The target is a ferredoxin from Mycobacteriaceae, one of a family of small iron-sulfur proteins that carry electrons. The binder is a 121-residue nanobody.

Target sequence: MSRCRVTIDIARCAGIGMCEGLAPDLFEVDDDDGRAHLHGDLVDASRLAELDAVVAACPTRSVTVELLG

Starting nanobody: QVQLQESGGGVVGPGGSLRLACAFSGRTVNLEIEAWFRQTPGEERDFVAAILISLGRISYGDFVEGRFTITRDNAKNTVNLQMNFLKPEDTADYYCAAVIRLGRFRFEWYWGQGTQVTVSS

Co-folded model of the target and the binder:
């Protein structure tokens, strides 16, 4: 099965948390630094549409997704 | 469809203040994000401020440095940007934007036409 690598540019992230709202099992906005963090950076490619939505909805364009394989 | 109209731009001296307003009309159901961006000629739009509607969470771009405040007026259906301590670097065309959910994984961005802010020395 193909995997996706998800990357967050923490320096660009403003912590609005659209990613957390869309995929709370993958993304969490940390109360301490106010930025989004990943629970794991490799995700099954079956979730690509969901990840593409996270990318598209991010106001700071801080999330990128690379299909591996 | 959602329509967005900015107002409040103008010319101000360094250290001055301006208040921008963004009026929303048309369909505003499933509104997820209300935001302000800015753009100078030849550059990509830069993030200024946003409200995530579901949580009331507010975020600012780092360059704001506490000088701008985004607020929502539910009665007027507007989103406002109070800009204080303006610098020449803040000169730009300011755009309001909205993110609308159209489906489970479908979102669409809507943009106003922009309002010019000029901070002259």
């Amino acid at each position: 099965m193909s995997r996706c690598r998800v990357t967050i540019d923490i320096a660009r992230c403003a912590g609005i948390g659209m990613c957390e709202g869309l995929a709370p099992d993958l993304f969490e906005v940390d109360d301490d630094d106010g930025r989004a963090h990943l629970h794991g950076d490799l995700v099954d490619a079956s979730r690509l549409a969901e990840l593409d939505a996270v990318v598209a909805a991010c106001p700071t364009r801080s999330v990128t997704v690379e299909l591996l394989g | 469809q959602v329509q967005l109209q900015e107002s409040g731009g103008g010319v101000v001296g360094p250290g001055g203040s301006l208040r921008l307003a963004c009026a929303f009309s048309g369909r505003t159901v499933n509104l997820e994000i209300e935001a302000w961006f800015r753009q100078t000629p030849g550059e990509e739009r830069d993030f200024v401020a946003a409200i995530l509607i579901s949580l009331g969470r507010i975020s600012y771009g780092d360059f704001v440095e506490g000088r701008f405040t985004i607020t929502r007026d539910n009665a007027k259906n507007t989103v406002n940007l109070q800009m204080n301590f303006l610098k020449p670097e803040d000169t730009a065309d300011y755009y309001c934007a909205a993110v609308i959910r159209l489906g489970r994984f479908r979102f669409e961005w809507y943009w106003g036409q922009g309002t010019q802010v000029t901070v002259s020395s």

The site on the target includes loop residues A14 to G17 and P59 to R61, helical residues such as M18, E20, L22, A53 and A57, and strand residues V29 and R35. Numbering runs sequentially along each chain, with no antibody scheme. Nothing here is measured: all structures and binding effects are computational predictions. Each round alters the best design so far, called the parent.

Problem: What's the predicted binding verdict on S to I at position 59, in CDR2?

Solution: Unfavorable, with much weaker binding expected. The parent's S59 hydrogen bonds to the backbone of target A14 and I16 and packs against both. The variant has no reliable pose. Isoleucine is larger and lacks a hydroxyl, so it probably cannot serve the exposed backbone of this loop as serine does.

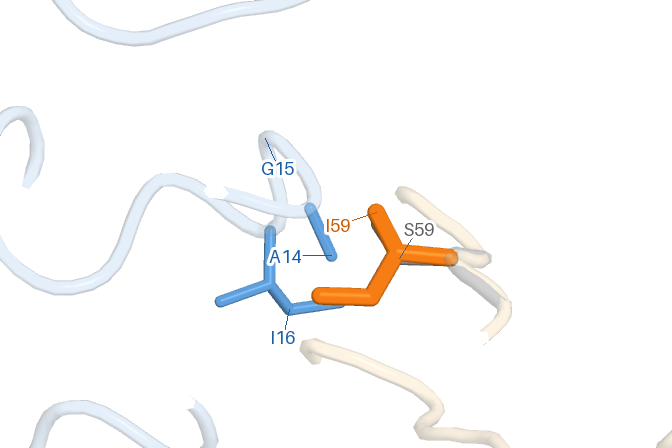
Binder S to I at position 59, overlaid on the parent's pose near target A14, G15 and I16, with the old side chain gray, the new one orange and target residues blue. Throughout, dashed lines are the polar contacts of just the one model drawn; the description keeps to bonds found in a majority of the models.

Problem: Does the nanobody bind better in the model with E to L at position 32 and F to Y at position 105?

Solution: No, it is predicted to bind worse. In the parent, E32 of CDR1 rests against target M18, and F105 of CDR3 lies on target A49 and E50. One change removes a charge and the other adds a hydroxyl, but the variant cannot be placed confidently and neither is tested alone here.

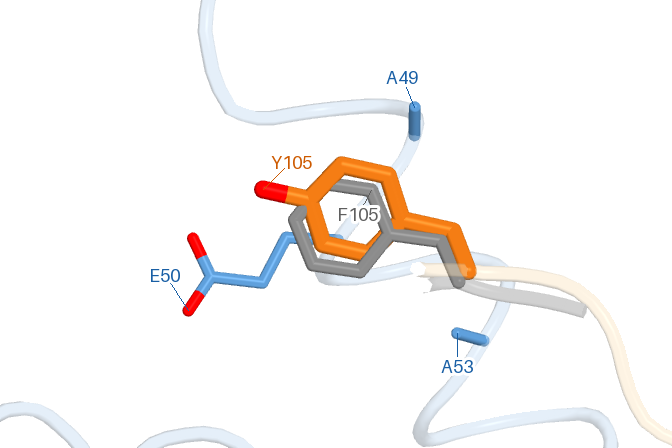
Binder F to Y at position 105, with target A49, E50 and A53.

Problem: Is P in place of I at position 33, in CDR1, expected to enhance binding?

Solution: No, it reduces predicted binding. The parent's I33 makes hydrophobic contact with target M18 and P59, while the variant's placement is uncertain. Proline has less reach and restricts the backbone, and either could disturb that packing.

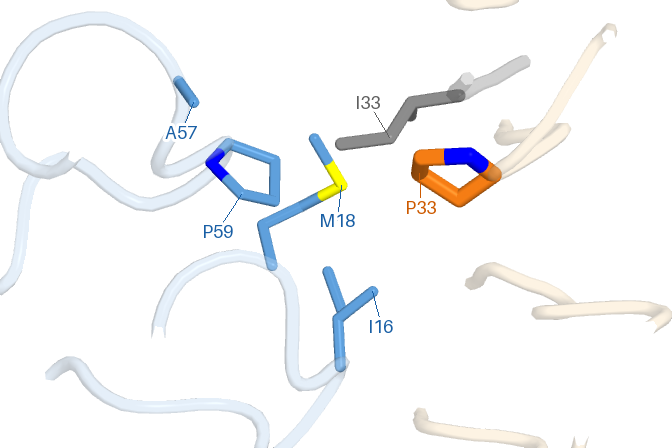
Binder I to P at position 33, with target I16, M18, A57 and P59.

Problem: Would you keep or drop I to V at position 51, in CDR2?

Solution: Either way, since predicted binding hardly shifts. The binder's I51 only grazes target I16, and valine makes no lasting contact. A salt bridge from binder E44 to target R61 also disappears, apparently at little cost. The parent stays as it is.

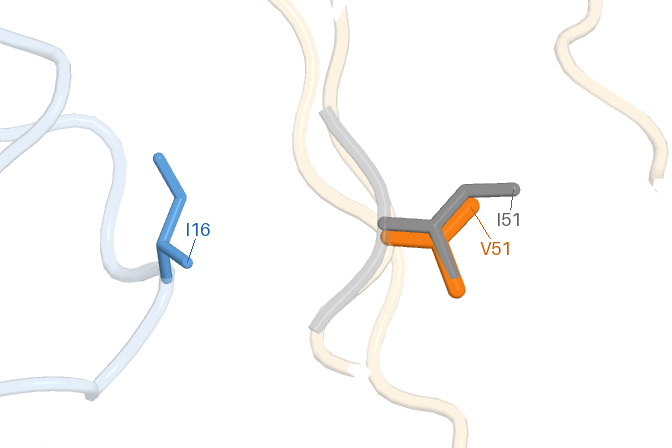
Binder I to V at position 51, with target I16.

Problem: How does predicted binding respond to R to T at position 57, in CDR2?

Solution: Unfavorably: it weakens. The parent's R57 hydrogen bonds to the backbone of target I16, packs against target I16 and V29, and forms a salt bridge with target E20. No dependable pose emerges for threonine, which is short and neutral and seems unlikely to cover all those jobs.

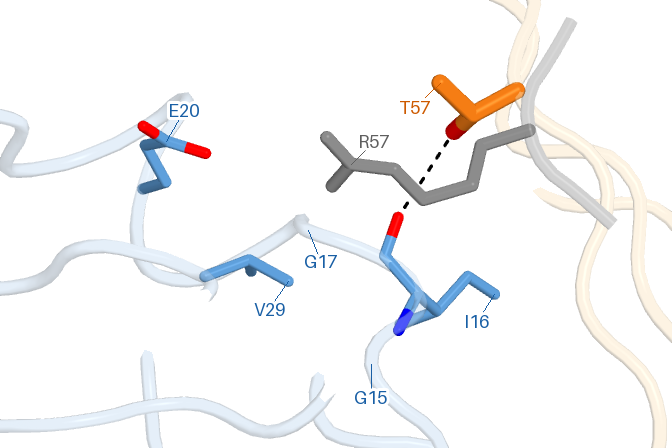
Binder R to T at position 57, with target I16, E20 and V29.

Problem: Is the nanobody predicted to bind better with A to K at position 50 and L to W at position 52?

Solution: No, far worse. Both CDR2 residues pack against target I16 in the parent, and the variant finds no convincing fit. A charged lysine and a bulky tryptophan may crowd this nonpolar contact, though their separate effects are unknown.

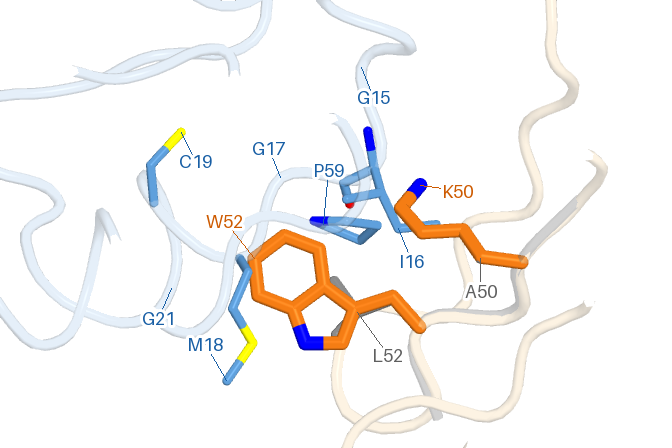
Binder A to K at position 50 and L to W at position 52, overlaid on the parent's pose near target I16, G17 and M18.

Problem: Does pairing A to L at position 50 with F to I at position 107 enhance modelled binding?

Solution: No, it reduces it. The parent's small A50 sits against target I16, while F107 of CDR3 spreads over target M18, L22, A53 and A57. Both positions stay hydrophobic, yet the pose becomes uncertain. Shape may be the trouble, at either position or both.

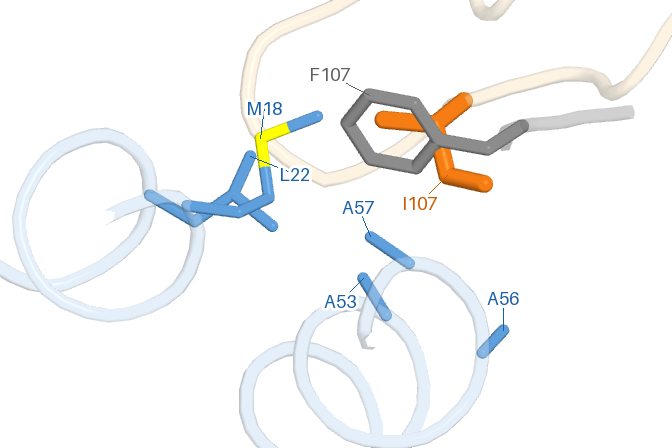
Binder F to I at position 107, with target M18, L22, A53 and A57.

Problem: Would you keep or drop L to D at position 52 together with R to P at position 57?

Solution: Drop it, as predicted binding suffers badly. The parent's L52 and R57 both contact target I16, and the variant has no trustworthy pose. Aspartate would put a negative charge beside a greasy side chain, and proline cannot pair with target E20. Either could contribute.

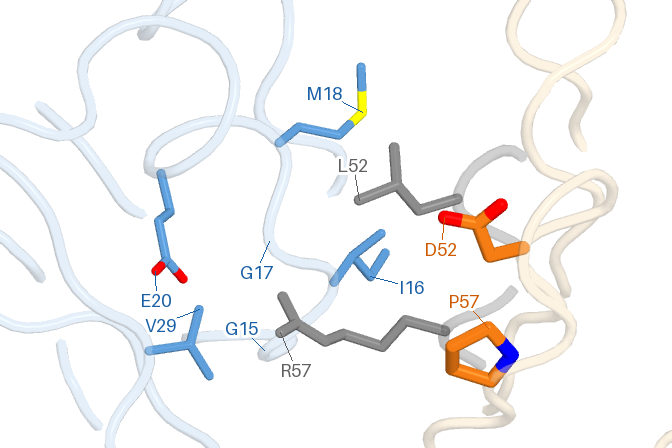
Binder L to D at position 52 and R to P at position 57, with target I16, E20 and V29.

Problem: What's the computed verdict on R to K at position 57 with S to R at position 59?

Solution: Strongly unfavorable, with much weaker binding predicted. Both original residues hydrogen bond to the target backbone around I16, and the model cannot settle on a placement for the variant. Lysine keeps the charge at 57, but arginine is far larger than the serine at 59, so this says little about lysine alone.

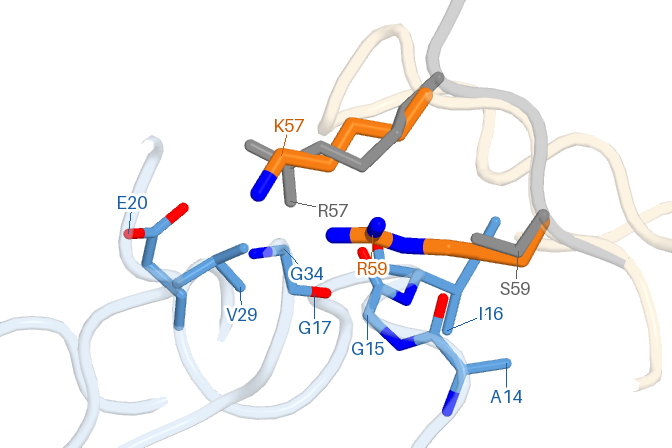
Binder R to K at position 57 and S to R at position 59, overlaid on the parent's pose near target A14, I16, E20 and V29.

Problem: Does the model have the nanobody binding better with A to V at position 50?

Solution: No, worse. The parent's A50 touches target I16, and even this modest enlargement leaves the pose in doubt. Together with the lysine and leucine variants, this suggests that there is little spare room here.

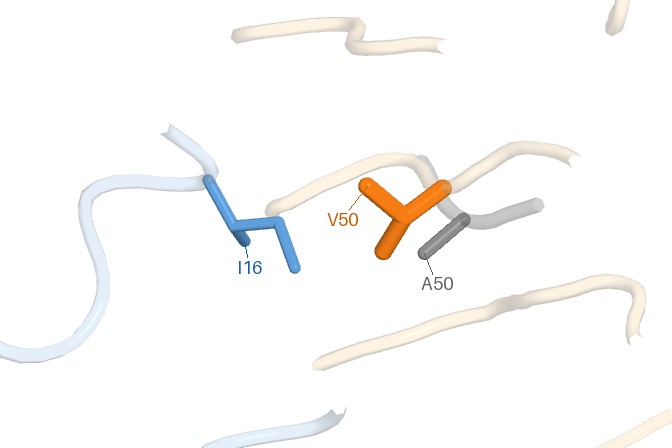
Binder A to V at position 50, with target I16.

Problem: Does combining I to V at position 53 with F to L at position 107 enhance predicted binding?

Solution: Yes, greatly, and this variant becomes the parent. Binder position 53, in CDR2, has no steady contact before or after. At 107, phenylalanine touches target M18, L22, A53 and A57, whereas leucine holds only L22. The flexible leucine may settle more easily against the target helices, but the contacts don't explain the gain, and neither change can claim it alone.

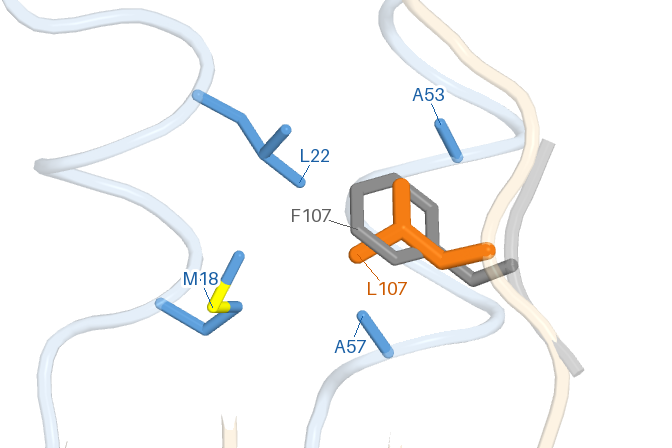
Binder F to L at position 107, with target M18, L22, A53 and A57.

Problem: Would you keep or drop R to S at position 57?

Solution: Drop it; predicted binding falls sharply. Serine retains the hydrogen bond to the backbone of target I16 but loses the packing on target I16 and V29 and the salt bridge to target E20. Elsewhere, binder L52 picks up target G17 and M18, binder L107 picks up target A53, and binder I33 loses target P59. The hydrogen bond alone appears to be a poor substitute for arginine's reach and charge.

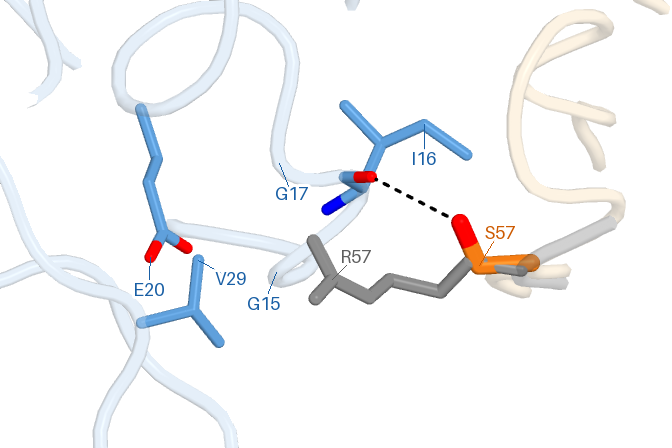
Binder R to S at position 57, with target I16, E20 and V29.

Problem: What's the predicted verdict on L to G at position 52 with I to W at position 58?

Solution: Unfavorable, with weaker binding expected. Glycine only brushes target I16 where leucine packs against it, and binder position 58 stays marginal even as tryptophan. Binder L55 gains contact with target G17 and M18, but binder A50 loses its packing on target I16 and binder S59 loses its hydrogen bond to that residue. The pair seems to loosen CDR2's hold.

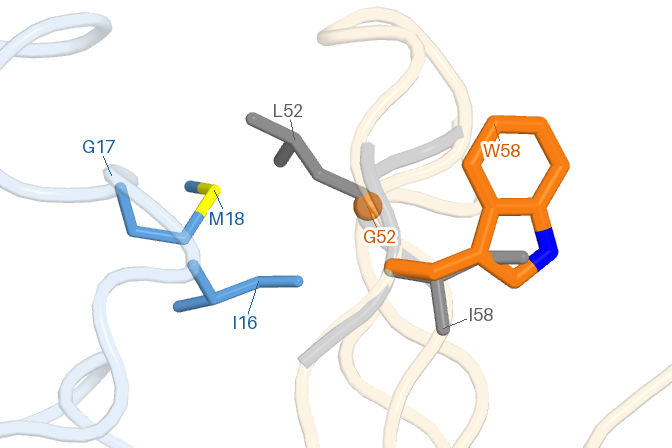
Binder L to G at position 52 and I to W at position 58, with target I16, G17 and M18.

Problem: Is binding predicted to be better with V to L at position 99, in CDR3?

Solution: Yes, better, and the change joins the parent. Valine makes no steady contact, while leucine packs against target M18 and A57. Its extra length plausibly brings it within reach of this hydrophobic patch, outweighing the loss of binder I33's contact with target P59.

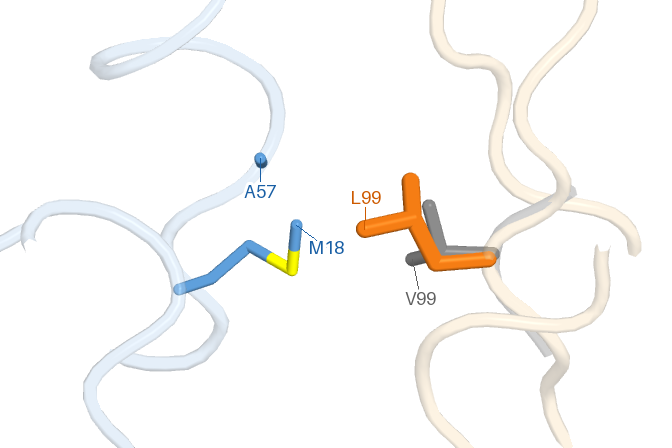
Binder V to L at position 99, with target M18 and A57.

Problem: Does L to I at position 55 with F to Y at position 105 enhance computed binding?

Solution: No, predicted binding is essentially unaltered, and the parent stays. Binder position 55 has no stable contact in either form, and tyrosine lies on target A49 and E50 just as phenylalanine does. This hints that the change at 32 caused the earlier setback involving Y105, although the parent differs now.

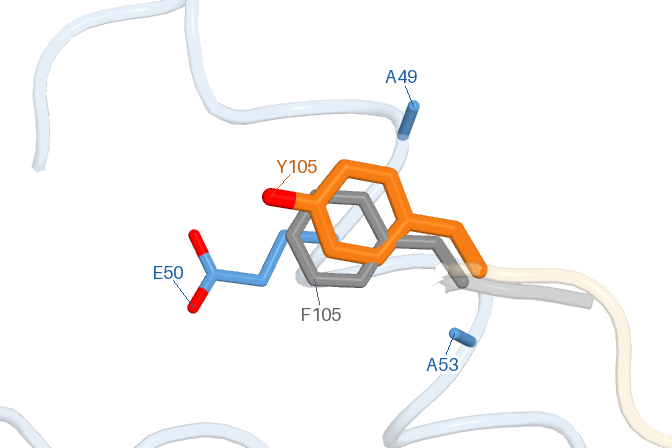
Binder F to Y at position 105, with target A49, E50 and A53.

Problem: Would you keep or drop R to V at position 57 with L to I at position 99?

Solution: Drop it, because predicted binding suffers heavily. Valine still packs on target I16 but gives up the hydrogen bond, the salt bridge and the contact with target V29. Isoleucine keeps target A57 and loses target M18, which binder L107 now touches. Earlier rounds make the missing arginine a likely cause, though isoleucine may add to the loss.

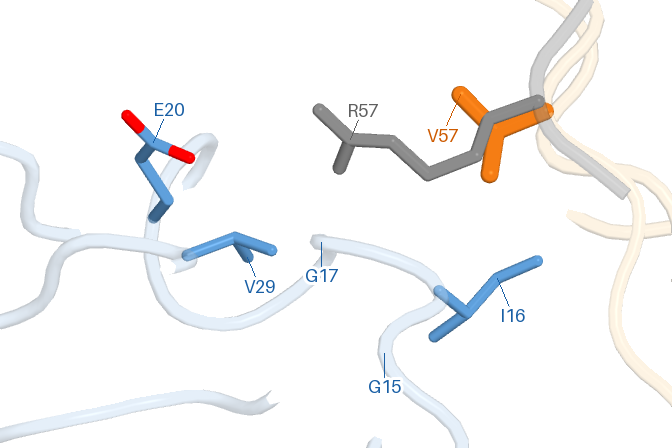
Binder R to V at position 57, with target I16, E20 and V29.

Problem: What's the modelled verdict on I to M at position 33?

Solution: Indifferent, with no real change in predicted binding. The parent's I33 now packs against target I16 and M18. Methionine keeps both and adds target P59, but the added contact brings no clear benefit, so isoleucine stays.

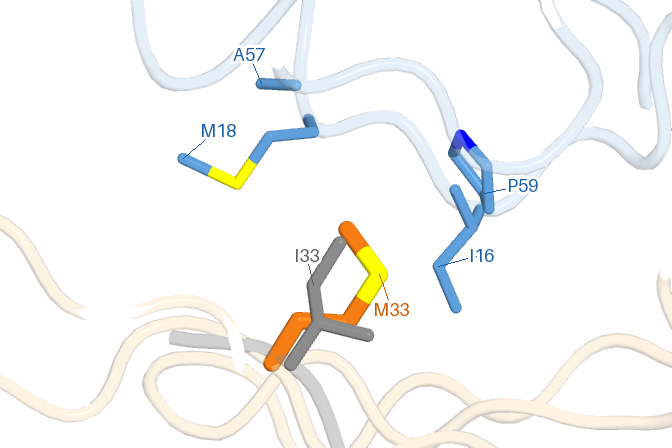
Binder I to M at position 33, with target I16, M18, A57 and P59.

The best design carries three changes: I to V at position 53, V to L at position 99 and F to L at position 107. It is predicted to bind far better than the start, with moderate confidence in its modelled interface.

Final nanobody: QVQLQESGGGVVGPGGSLRLACAFSGRTVNLEIEAWFRQTPGEERDFVAAILVSLGRISYGDFVEGRFTITRDNAKNTVNLQMNFLKPEDTADYYCAALIRLGRFRLEWYWGQGTQVTVSS

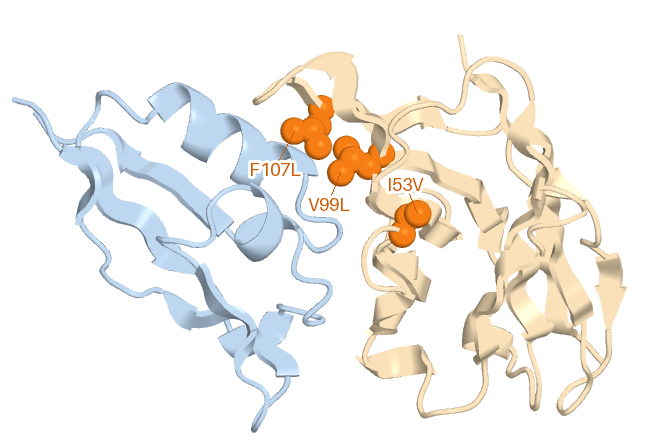
The whole final complex, with the target pale blue, the binder pale orange and the side chains that differ from the start as orange spheres.

The predictions favor a close CDR2 fit around target I16. That means a small alanine at binder position 50, leucine at 52, serine at 59 to bond with the target backbone, and arginine at 57 to reach target E20 and V29.

Around target M18, L22 and A57, they favor aliphatic side chains of the right reach: isoleucine or methionine at binder position 33, leucine at 99, and leucine at 107, which is tested only alongside valine at 53. Either phenylalanine or tyrosine appears to suit binder position 105. Binder F37, F47 and W109 cover target P59, with W109 also bonding to the backbone of target A56, though none of the three is varied.

The predictions argue against extra bulk at binder positions 50 and 59, proline at 33, and replacing R57. Variants that replace L52 also fare worse, though always with a second change present.